Researcher: The target is a thioredoxin-like fold domain-containing protein from an unclassified Hyphomicrobium.

Target sequence: MALSIAPVRALVDLETSALPDSRLEVLVVEIDNCIYCGLFRRDVAPTYTTSPRAKSAPMRFVDINAPDVDRLALQAPIDTIPTVLVVENGREVGRIAGYVGPEIFFHSLSQILPDRGP

Starting minibinder: QSLAEMREIIEEYRERVDELEEMVERVGDPAEREEAETALKRLERDIRVAENMVDGDPELADQLAALRRLMRRVERSLRALRRMQ

Co-folded model of the target and the binder:
């Protein structure tokens, strides 16, 4: 009797699961007027955001004094800008301090996240 | 402002933070103490980056605008913390 048209929303809700995995982020810590932070944004961000890795480890930019930074479990104090933090569930699992170019950045990132590519 | 003058100012910031750490421990109201402790953590991060810029960066000229912004933010934070007594 009943013709069932399941709403796409209900299927998407089931597919997205109630059990979240660990959450990785690539957090770029910066300050306004930092030339090397600007170069990082120009050289790295376009390539990273189109890479497969960006889906599982999204890149975000935060000021060094953002509330987000206050809550992180850091391995060492931040002493350089930019500093890229790889963060898993609020805990630093690696960092790349300073910026000297995209090739060195992506190589260094691959050492921290080796199974995700450039 | 010369590099030597900036170094002296940043050294003074460090000394004032060290003094403020002791004063913040004596703040009686728990909410004010937590706010002051947060402000000190942020101040410490700004000063640490500024120290690293002046002590070891041969390309400091490229970072002068960022350094000046850090120093202004430090001064504002120090002023705010002094008002909390």
């Amino acid at each position: 009797m009943a013709l069932s048209i399941a709403p796409v929303r209900a299927l998407v809700d089931l597919e997205t699961s109630a059990l979240p995995d660990s959450r990785l982020e690539v957090l770029v810590v910066e300050i306004d007027n930092c030339i090397y932070c600007g170069l990082f944004r120009r050289d790295v961000a376009p390539t990273y955001t189109t890479s497969p890795r960006a889906k599982s480890a999204p890149m975000r930019f935060v000021d060094i004094n953002a509330p987000d930074v206050d809550r992180l479990a850091l391995q060492a104090p931040i002493d350089t800008i930019p500093t890229v933090l790889v963060v898993e569930n609020g805990r630093e699992v690696g960092r790349i301090a300073g910026y000297v170019g995209p090739e060195i950045f992506f190589h260094s990132l691959s050492q921290i996240l080796p199974d995700r590519g450039p | 402002q010369s590099l030597a003058e900036m170094r002296e100012i940043i050294e003074e910031y460090r000394e004032r933070v060290d003094e403020l750490e002791e004063m913040v421990e004596r703040v009686g109201d728990p909410a004010e103490r937590e706010e002051a402790e947060t402000a000190l953590k942020r101040l410490e991060r700004d000063i640490r980056v500024a120290e690293n810029m002046v002590d070891g960066d041969p390309e400091l000229a490229d970072q002068l605008a960022a350094l000046r912004r850090l120093m202004r933010r430090v001064e504002r934070s120090l002023r705010a913390l002094r008002r909390m007594q």

Modeller: All structures and binding outcomes here are computed, not measured.

Researcher: The first round swaps R69S in the binder's helix 3. What is the predicted effect on binding, in brief?

Modeller: A steep decline. Binder Arg69 lies against target Asp32 and forms a salt bridge with it. Serine is short and uncharged, so it probably cannot replace that contact, though the variant has no reliable pose to inspect. The starting design remains the parent, the one we build on.

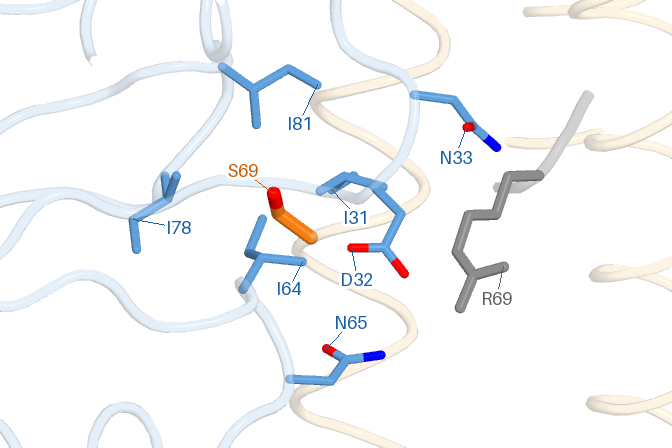
R69S is overlaid on the parent's pose, with the old side chain gray, the new one orange, and target residues, including Ile31, Asp32 and Asn33, blue. In every panel, a dashed line is a polar contact in that particular model; only those that persist from model to model count as bonds in the text.

Researcher: Might D46N in helix 2, together with R69F, be expected to bind more poorly?

Modeller: No; it should bind better. Binder Asn46 keeps the hydrogen bond that aspartate makes to target Asn65. Phe69 gives up the salt bridge but rests against both Ile31 and Asp32 of the target, plausibly burying more hydrophobic surface. Binder Arg42 and Val49 also gain packing against target Asp70 and Ile78, respectively. This round alone cannot divide the credit, and both swaps enter the new parent.

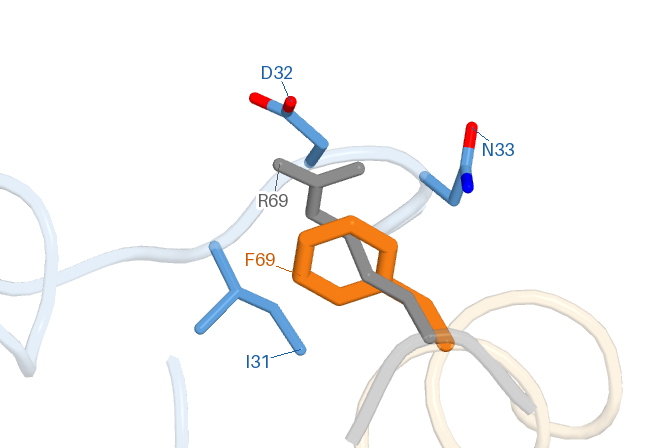
R69F is shown beside target Ile31, Asp32 and Asn33.

Researcher: How does V49Y, in helix 2, bind compared with this parent?

Modeller: Far more weakly, by prediction. Binder Val49 nestles among target Ile78, Asp79 and Ile81, where a small hydrophobic side chain suits the isoleucines. No dependable pose emerges with tyrosine, whose ring may be too large for the space. Valine stays.

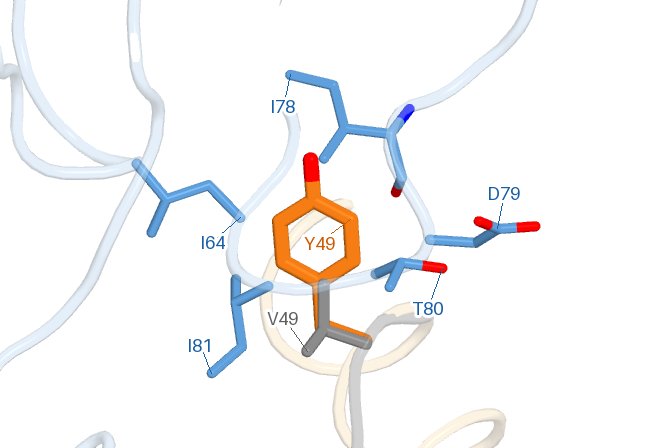
V49Y is overlaid on the parent's pose near target Ile78, Asp79 and Ile81.

Researcher: Would you expect L70R, in helix 3, to destabilise the complex?

Modeller: Yes, the modelled complex is likely destabilised. Binder Leu70 makes a hydrophobic contact with target Ile31, whereas arginine lies against target Asn65. The pose shifts, breaking hydrogen bonds from binder Asn52 to target Thr80 and from binder Asp62 to target Tyr36. A charged group seems a poor partner for the isoleucine, and the parent keeps leucine.

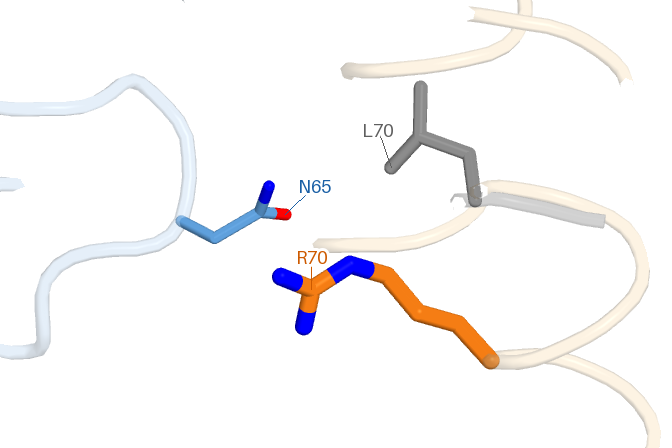
L70R appears beside target Asn65, with the parent overlaid on the new pose.

Researcher: Sum up the predicted consequence of R42V, R45W and F69H together.

Modeller: A large decline. In helix 2, binder Arg42 and Arg45 both form salt bridges to target Asp70, and they hydrogen-bond to the target backbone at Asn65 and Ile64, respectively. Valine and tryptophan lack that charge, while histidine makes binder position 69 more polar. The variant cannot be placed with confidence, and any of these swaps could be responsible. None is kept.

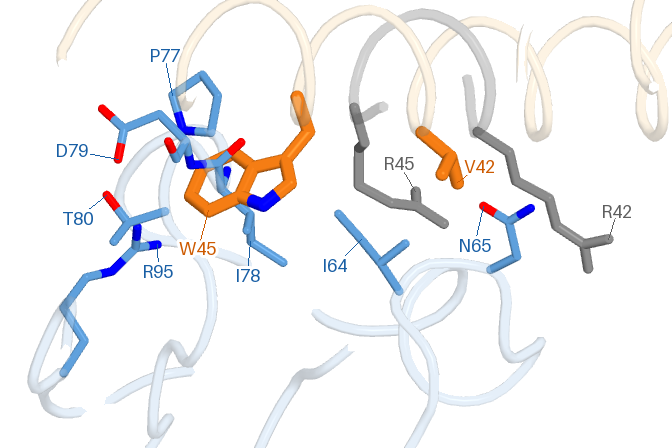
R45W and R42V are overlaid on the parent's pose near target Ile64, Asn65 and Ile78.

Researcher: Might N46Q, D62A and F69T together bind more poorly?

Modeller: Yes, much poorer binding is expected. Glutamine lengthens the amide that reaches target Asn65, alanine cannot make the side-chain hydrogen bond to target Tyr36, and threonine offers target Ile31 less surface than phenylalanine. These are only possible causes, since the swaps come together and no trustworthy pose results. The parent stands.

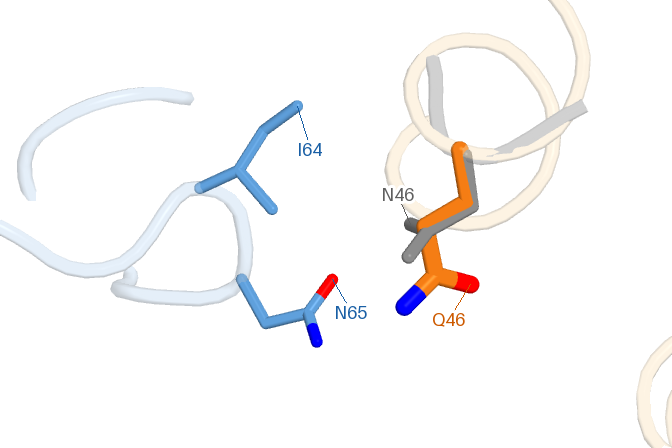
N46Q is shown with target Ile64 and Asn65.

Researcher: How does F69S alone compare with the parent?

Modeller: It is predicted to bind more weakly. The phenylalanine ring covers target Ile31 and Asp32, but serine makes no lasting contact, presumably for lack of reach. Binder Met53 also loses its packing against target Ile81, as does binder Arg73 against target Asn65. Phenylalanine is retained.

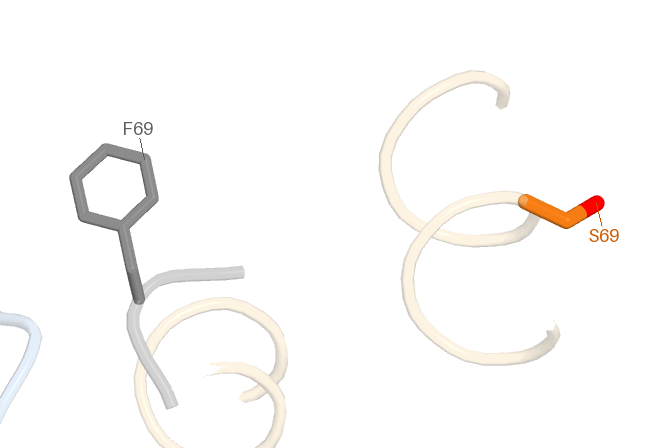
F69S is shown with the parent overlaid on the new pose and no target residue close enough to draw.

Researcher: Would you expect R45Q, V49N and Q63F to destabilise the complex?

Modeller: Yes, severe destabilisation is predicted. R45Q removes a charge paired with target Asp70, V49N puts a polar amide beside target Ile78 and Ile81, and Q63F enlarges a helix 3 residue lying against target Tyr36. With no credible pose, the effects cannot be separated. All are dropped.

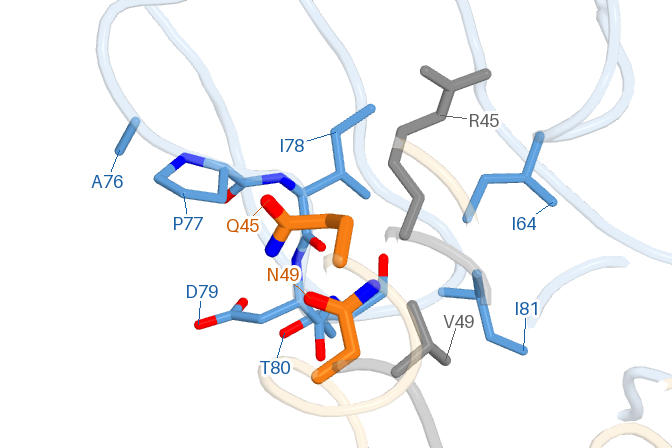
R45Q and V49N are overlaid on the parent's pose near target Ile64, Ile78, Asp79 and Ile81.

Researcher: What is predicted for N46I?

Modeller: A sharp decline. Isoleucine still touches target Asn65 but cannot reproduce the asparagine's hydrogen bond. Further away, binder Asp62 leaves target Tyr36 for Ile35, and binder Met53 loses target Ile81. Aspartate and asparagine both make the bond from binder position 46, suggesting that a short polar side chain belongs there. Asparagine stays.

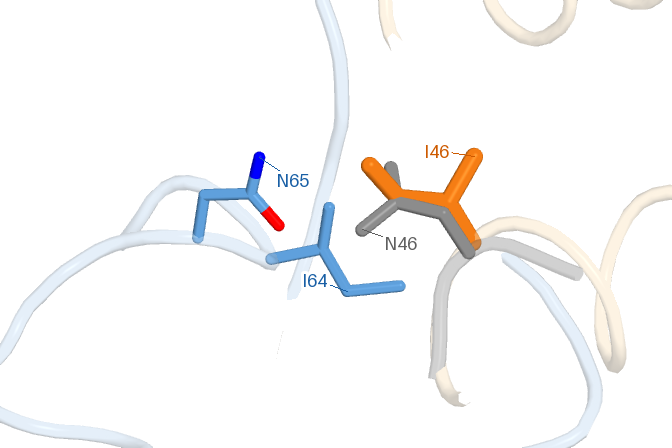
N46I is shown next to target Ile64 and Asn65.

Researcher: Might F69R, restoring the original residue, bind more poorly?

Modeller: Yes, far poorer binding is expected. The arginine only grazes target Asp32, without its original salt bridge or the ring's contact with target Ile31. Binder Asp62 also lets go of target Tyr36, and some extra packing by helix 2 does not compensate. Because this variant retains D46N, it suggests that phenylalanine is important to the second round's gain. The parent is unchanged.

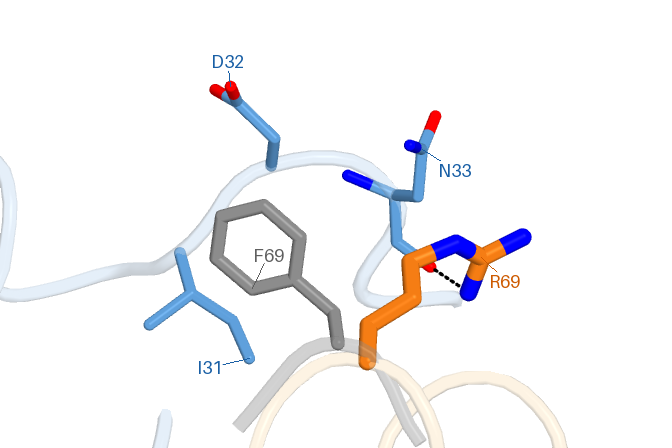
F69R is shown with target Ile31, Asp32 and Asn33.

Researcher: And how does F69M bind relative to the parent?

Modeller: More weakly, in the prediction. Methionine preserves the contact with target Ile31 but not with Asp32, while packing elsewhere shows both gains and losses. Hydrophobicity alone seems insufficient: a broad, rigid ring may cover this patch better than a flexible chain. The swap is not kept.

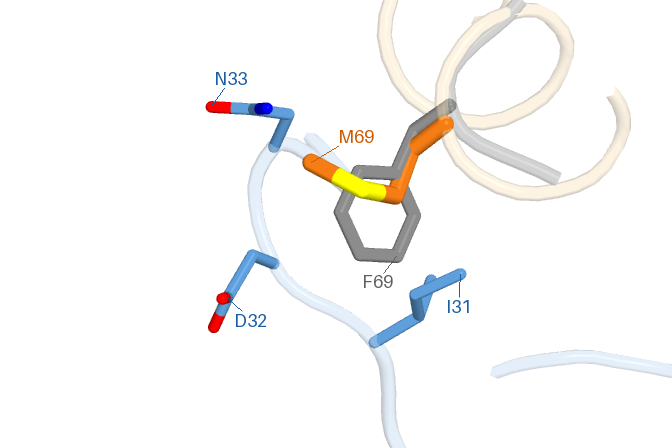
F69M is shown alongside target Ile31, Asp32 and Asn33.

Researcher: Would you expect S77Y, further along helix 3, to destabilise the complex?

Modeller: No, the modelled complex is likely stabilised. Binder Ser77 has no persistent contact, whereas tyrosine just reaches target Asn65. Binder Arg45 also gains packing against target Ile78. The longer side chain may extend the edge of the interface, although such light contact does not fully explain the gain. S77Y joins the parent.

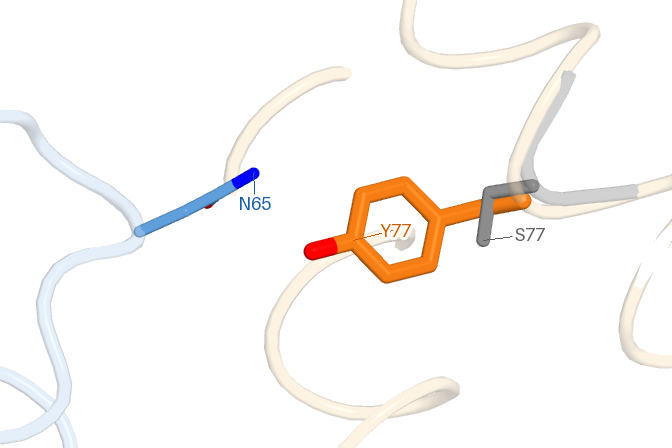
S77Y is shown near target Asn65.

Researcher: Give the predicted consequence of R42L, R45F and A66S.

Modeller: Decline. The binder adopts a different pose, without the arginine salt bridges to target Asp70. Its Leu42 meets target Ile64, Asp79 and Ile81, and its Phe45 meets target Val29, Val62, Ile64 and Val69. Binder position 66 trades a backbone hydrogen bond to target Asn33 and packing against Cys34 for contact with target Pro77. The new hydrophobic contacts apparently do not repay the losses, so the parent stays.

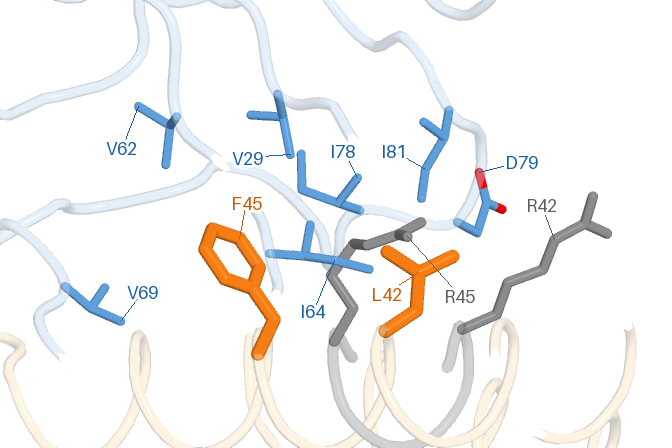
R45F and R42L appear near target Val29, Val62, Ile64 and Ile81, with the parent overlaid on the new pose.

Researcher: Might D62T, A65Q and F69R, all in helix 3, weaken binding?

Modeller: Yes, much weaker binding is expected. Binder position 62 loses its hydrogen bond to target Tyr36, and the threonine merely brushes target Asp32 and Asn33. Binder Gln65 loses alanine's faint touch on target Asn33, and binder Arg69 finds no stable partner. The pose shifts, also separating binder Gln63 from target Tyr36. F69R is unfavorable alone in an earlier parent, but the others may contribute. None carries forward.

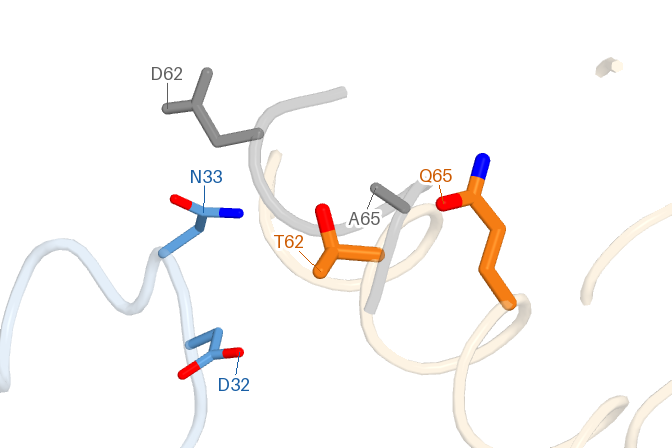
D62T and A65Q appear beside target Asp32 and Asn33, with the parent overlaid on the new pose.

Researcher: How does A65G compare with the parent?

Modeller: It is predicted to bind about as well. Glycine, like alanine, only skims target Asn33. Binder Ala66 picks up target Ile31, while binder Arg45 loses target Ile78. The missing methyl group seems to matter little, and the parent remains as it is.

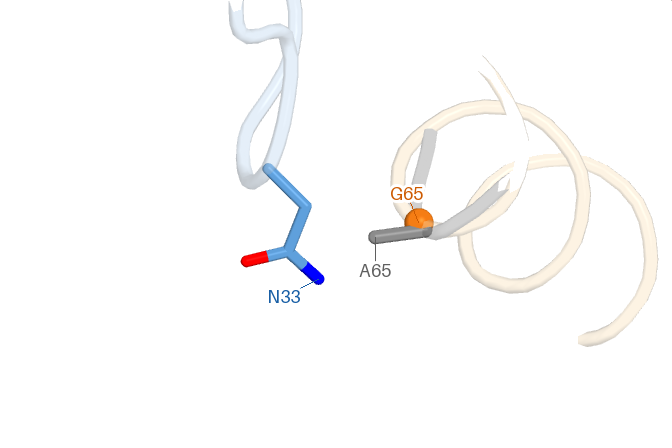
A65G appears beside target Asn33, with the parent overlaid on the new pose.

Researcher: Would you expect D62A with R82E to destabilise the complex?

Modeller: Yes, greatly, according to the prediction. Binder Ala62 loses the aspartate's hydrogen bond and packing with target Tyr36. The pose shifts, and binder Arg42, Gln63 and Ala66 lose packing against target Asn65, Tyr36 and Cys34, respectively. Binder position 82, late in helix 3, has no regular contact before or after, so D62A is the likelier cause, though it is not isolated. Both are discarded.

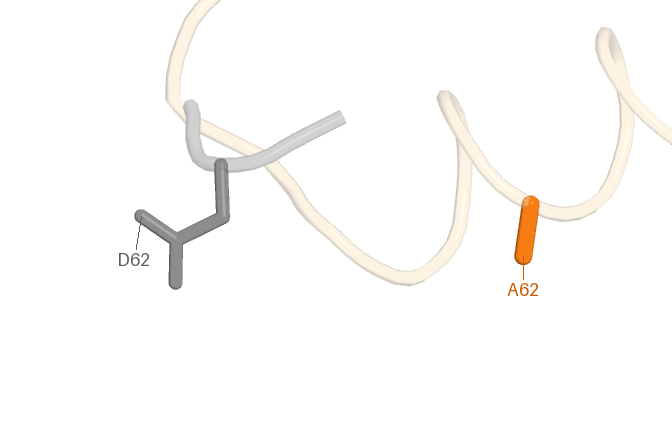
D62A is shown with the parent overlaid on the new pose and no target residue near enough to draw.

Researcher: Briefly, what is predicted for F69S now that the parent carries Tyr77?

Modeller: A large decline. Serine again fails to hold target Ile31 and Asp32. This time the pose moves, binder Asp62 parts from target Tyr36, and binder Arg42 loses packing against target Asn65. The added tyrosine apparently cannot stand in for binder Phe69, which stays.

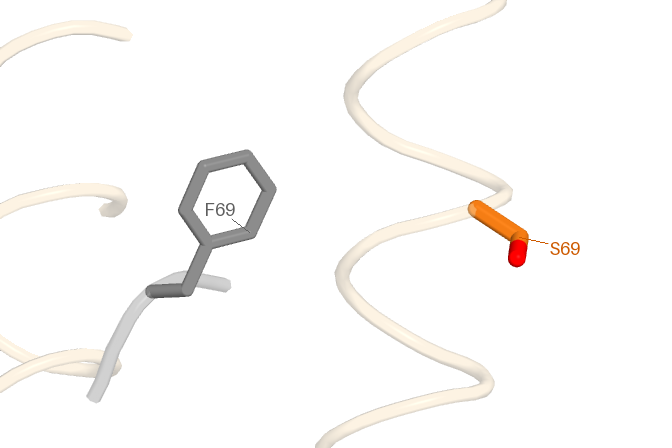
F69S is shown with the current parent overlaid on the new pose and no target residue within drawing range.

Researcher: Might A31E, E59R and A65G together be expected to bind more poorly?

Modeller: No; the prediction is better binding. In the parent, Glu59 sits in the loop before helix 3 without a steady partner. Arginine there lies against target Tyr36 and hydrogen-bonds to the backbone of target Tyr99, a role that suits its long chain and hydrogen-donating tip. Binder position 31, in helix 2, makes no lasting contact either way, and binder Arg45 loses target Ile78. Since A65G alone changes little, E59R is the plausible source, although A31E cannot be excluded. All three are kept.

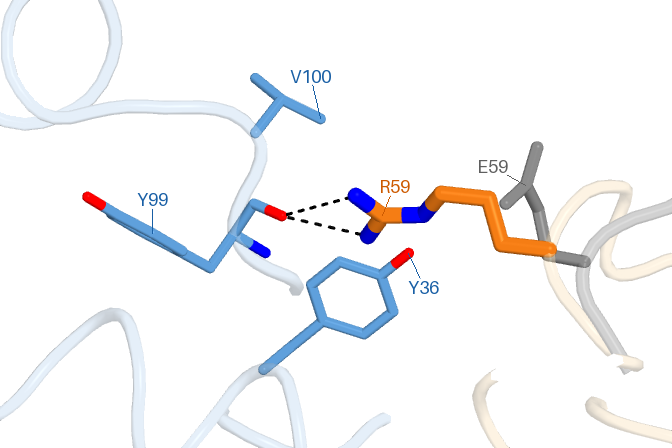
E59R is shown with target Tyr36, Tyr99 and Val100.

Researcher: Which design is best overall?

Modeller: The one carrying A31E, D46N, E59R, A65G, R69F and S77Y. It is predicted to bind far better than the start, with a confidently modelled interface.

Final sequence: QSLAEMREIIEEYRERVDELEEMVERVGDPEEREEAETALKRLERNIRVAENMVDGDPRLADQLGALRFLMRRVERYLRALRRMQ

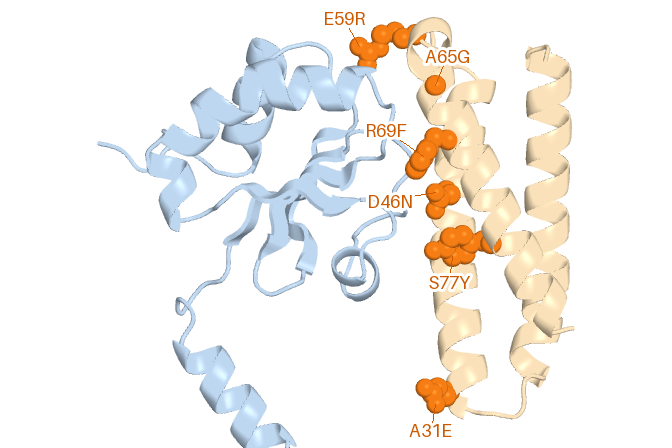
The whole final complex shows the target in pale blue and the binder in pale orange, with side chains that differ from the start as orange spheres.

Researcher: What does this target want from a binder?

Modeller: On binder helix 2, the predictions favor arginines at 42 and 45 to pair with target Asp70, though these are only changed in combinations. They also favor a short hydrogen-bonding residue at 46 for target Asn65, and a compact hydrophobic one at 49 near target Ile81.

On binder helix 3, they favor phenylalanine at 69 and leucine at 70 against target Ile31, aspartate at 62 for target Tyr36, and tyrosine at 77, which hydrogen-bonds to target Asn65 in the final model. An arginine at binder position 59 appears to add a further hold on target Tyr36 and Tyr99.

They disfavor serine, arginine or methionine at binder position 69, isoleucine at 46, tyrosine at 49 and arginine at 70. Many variants predicted to bind more weakly also lose target Tyr36, even when the swap lies elsewhere, so that contact seems worth protecting.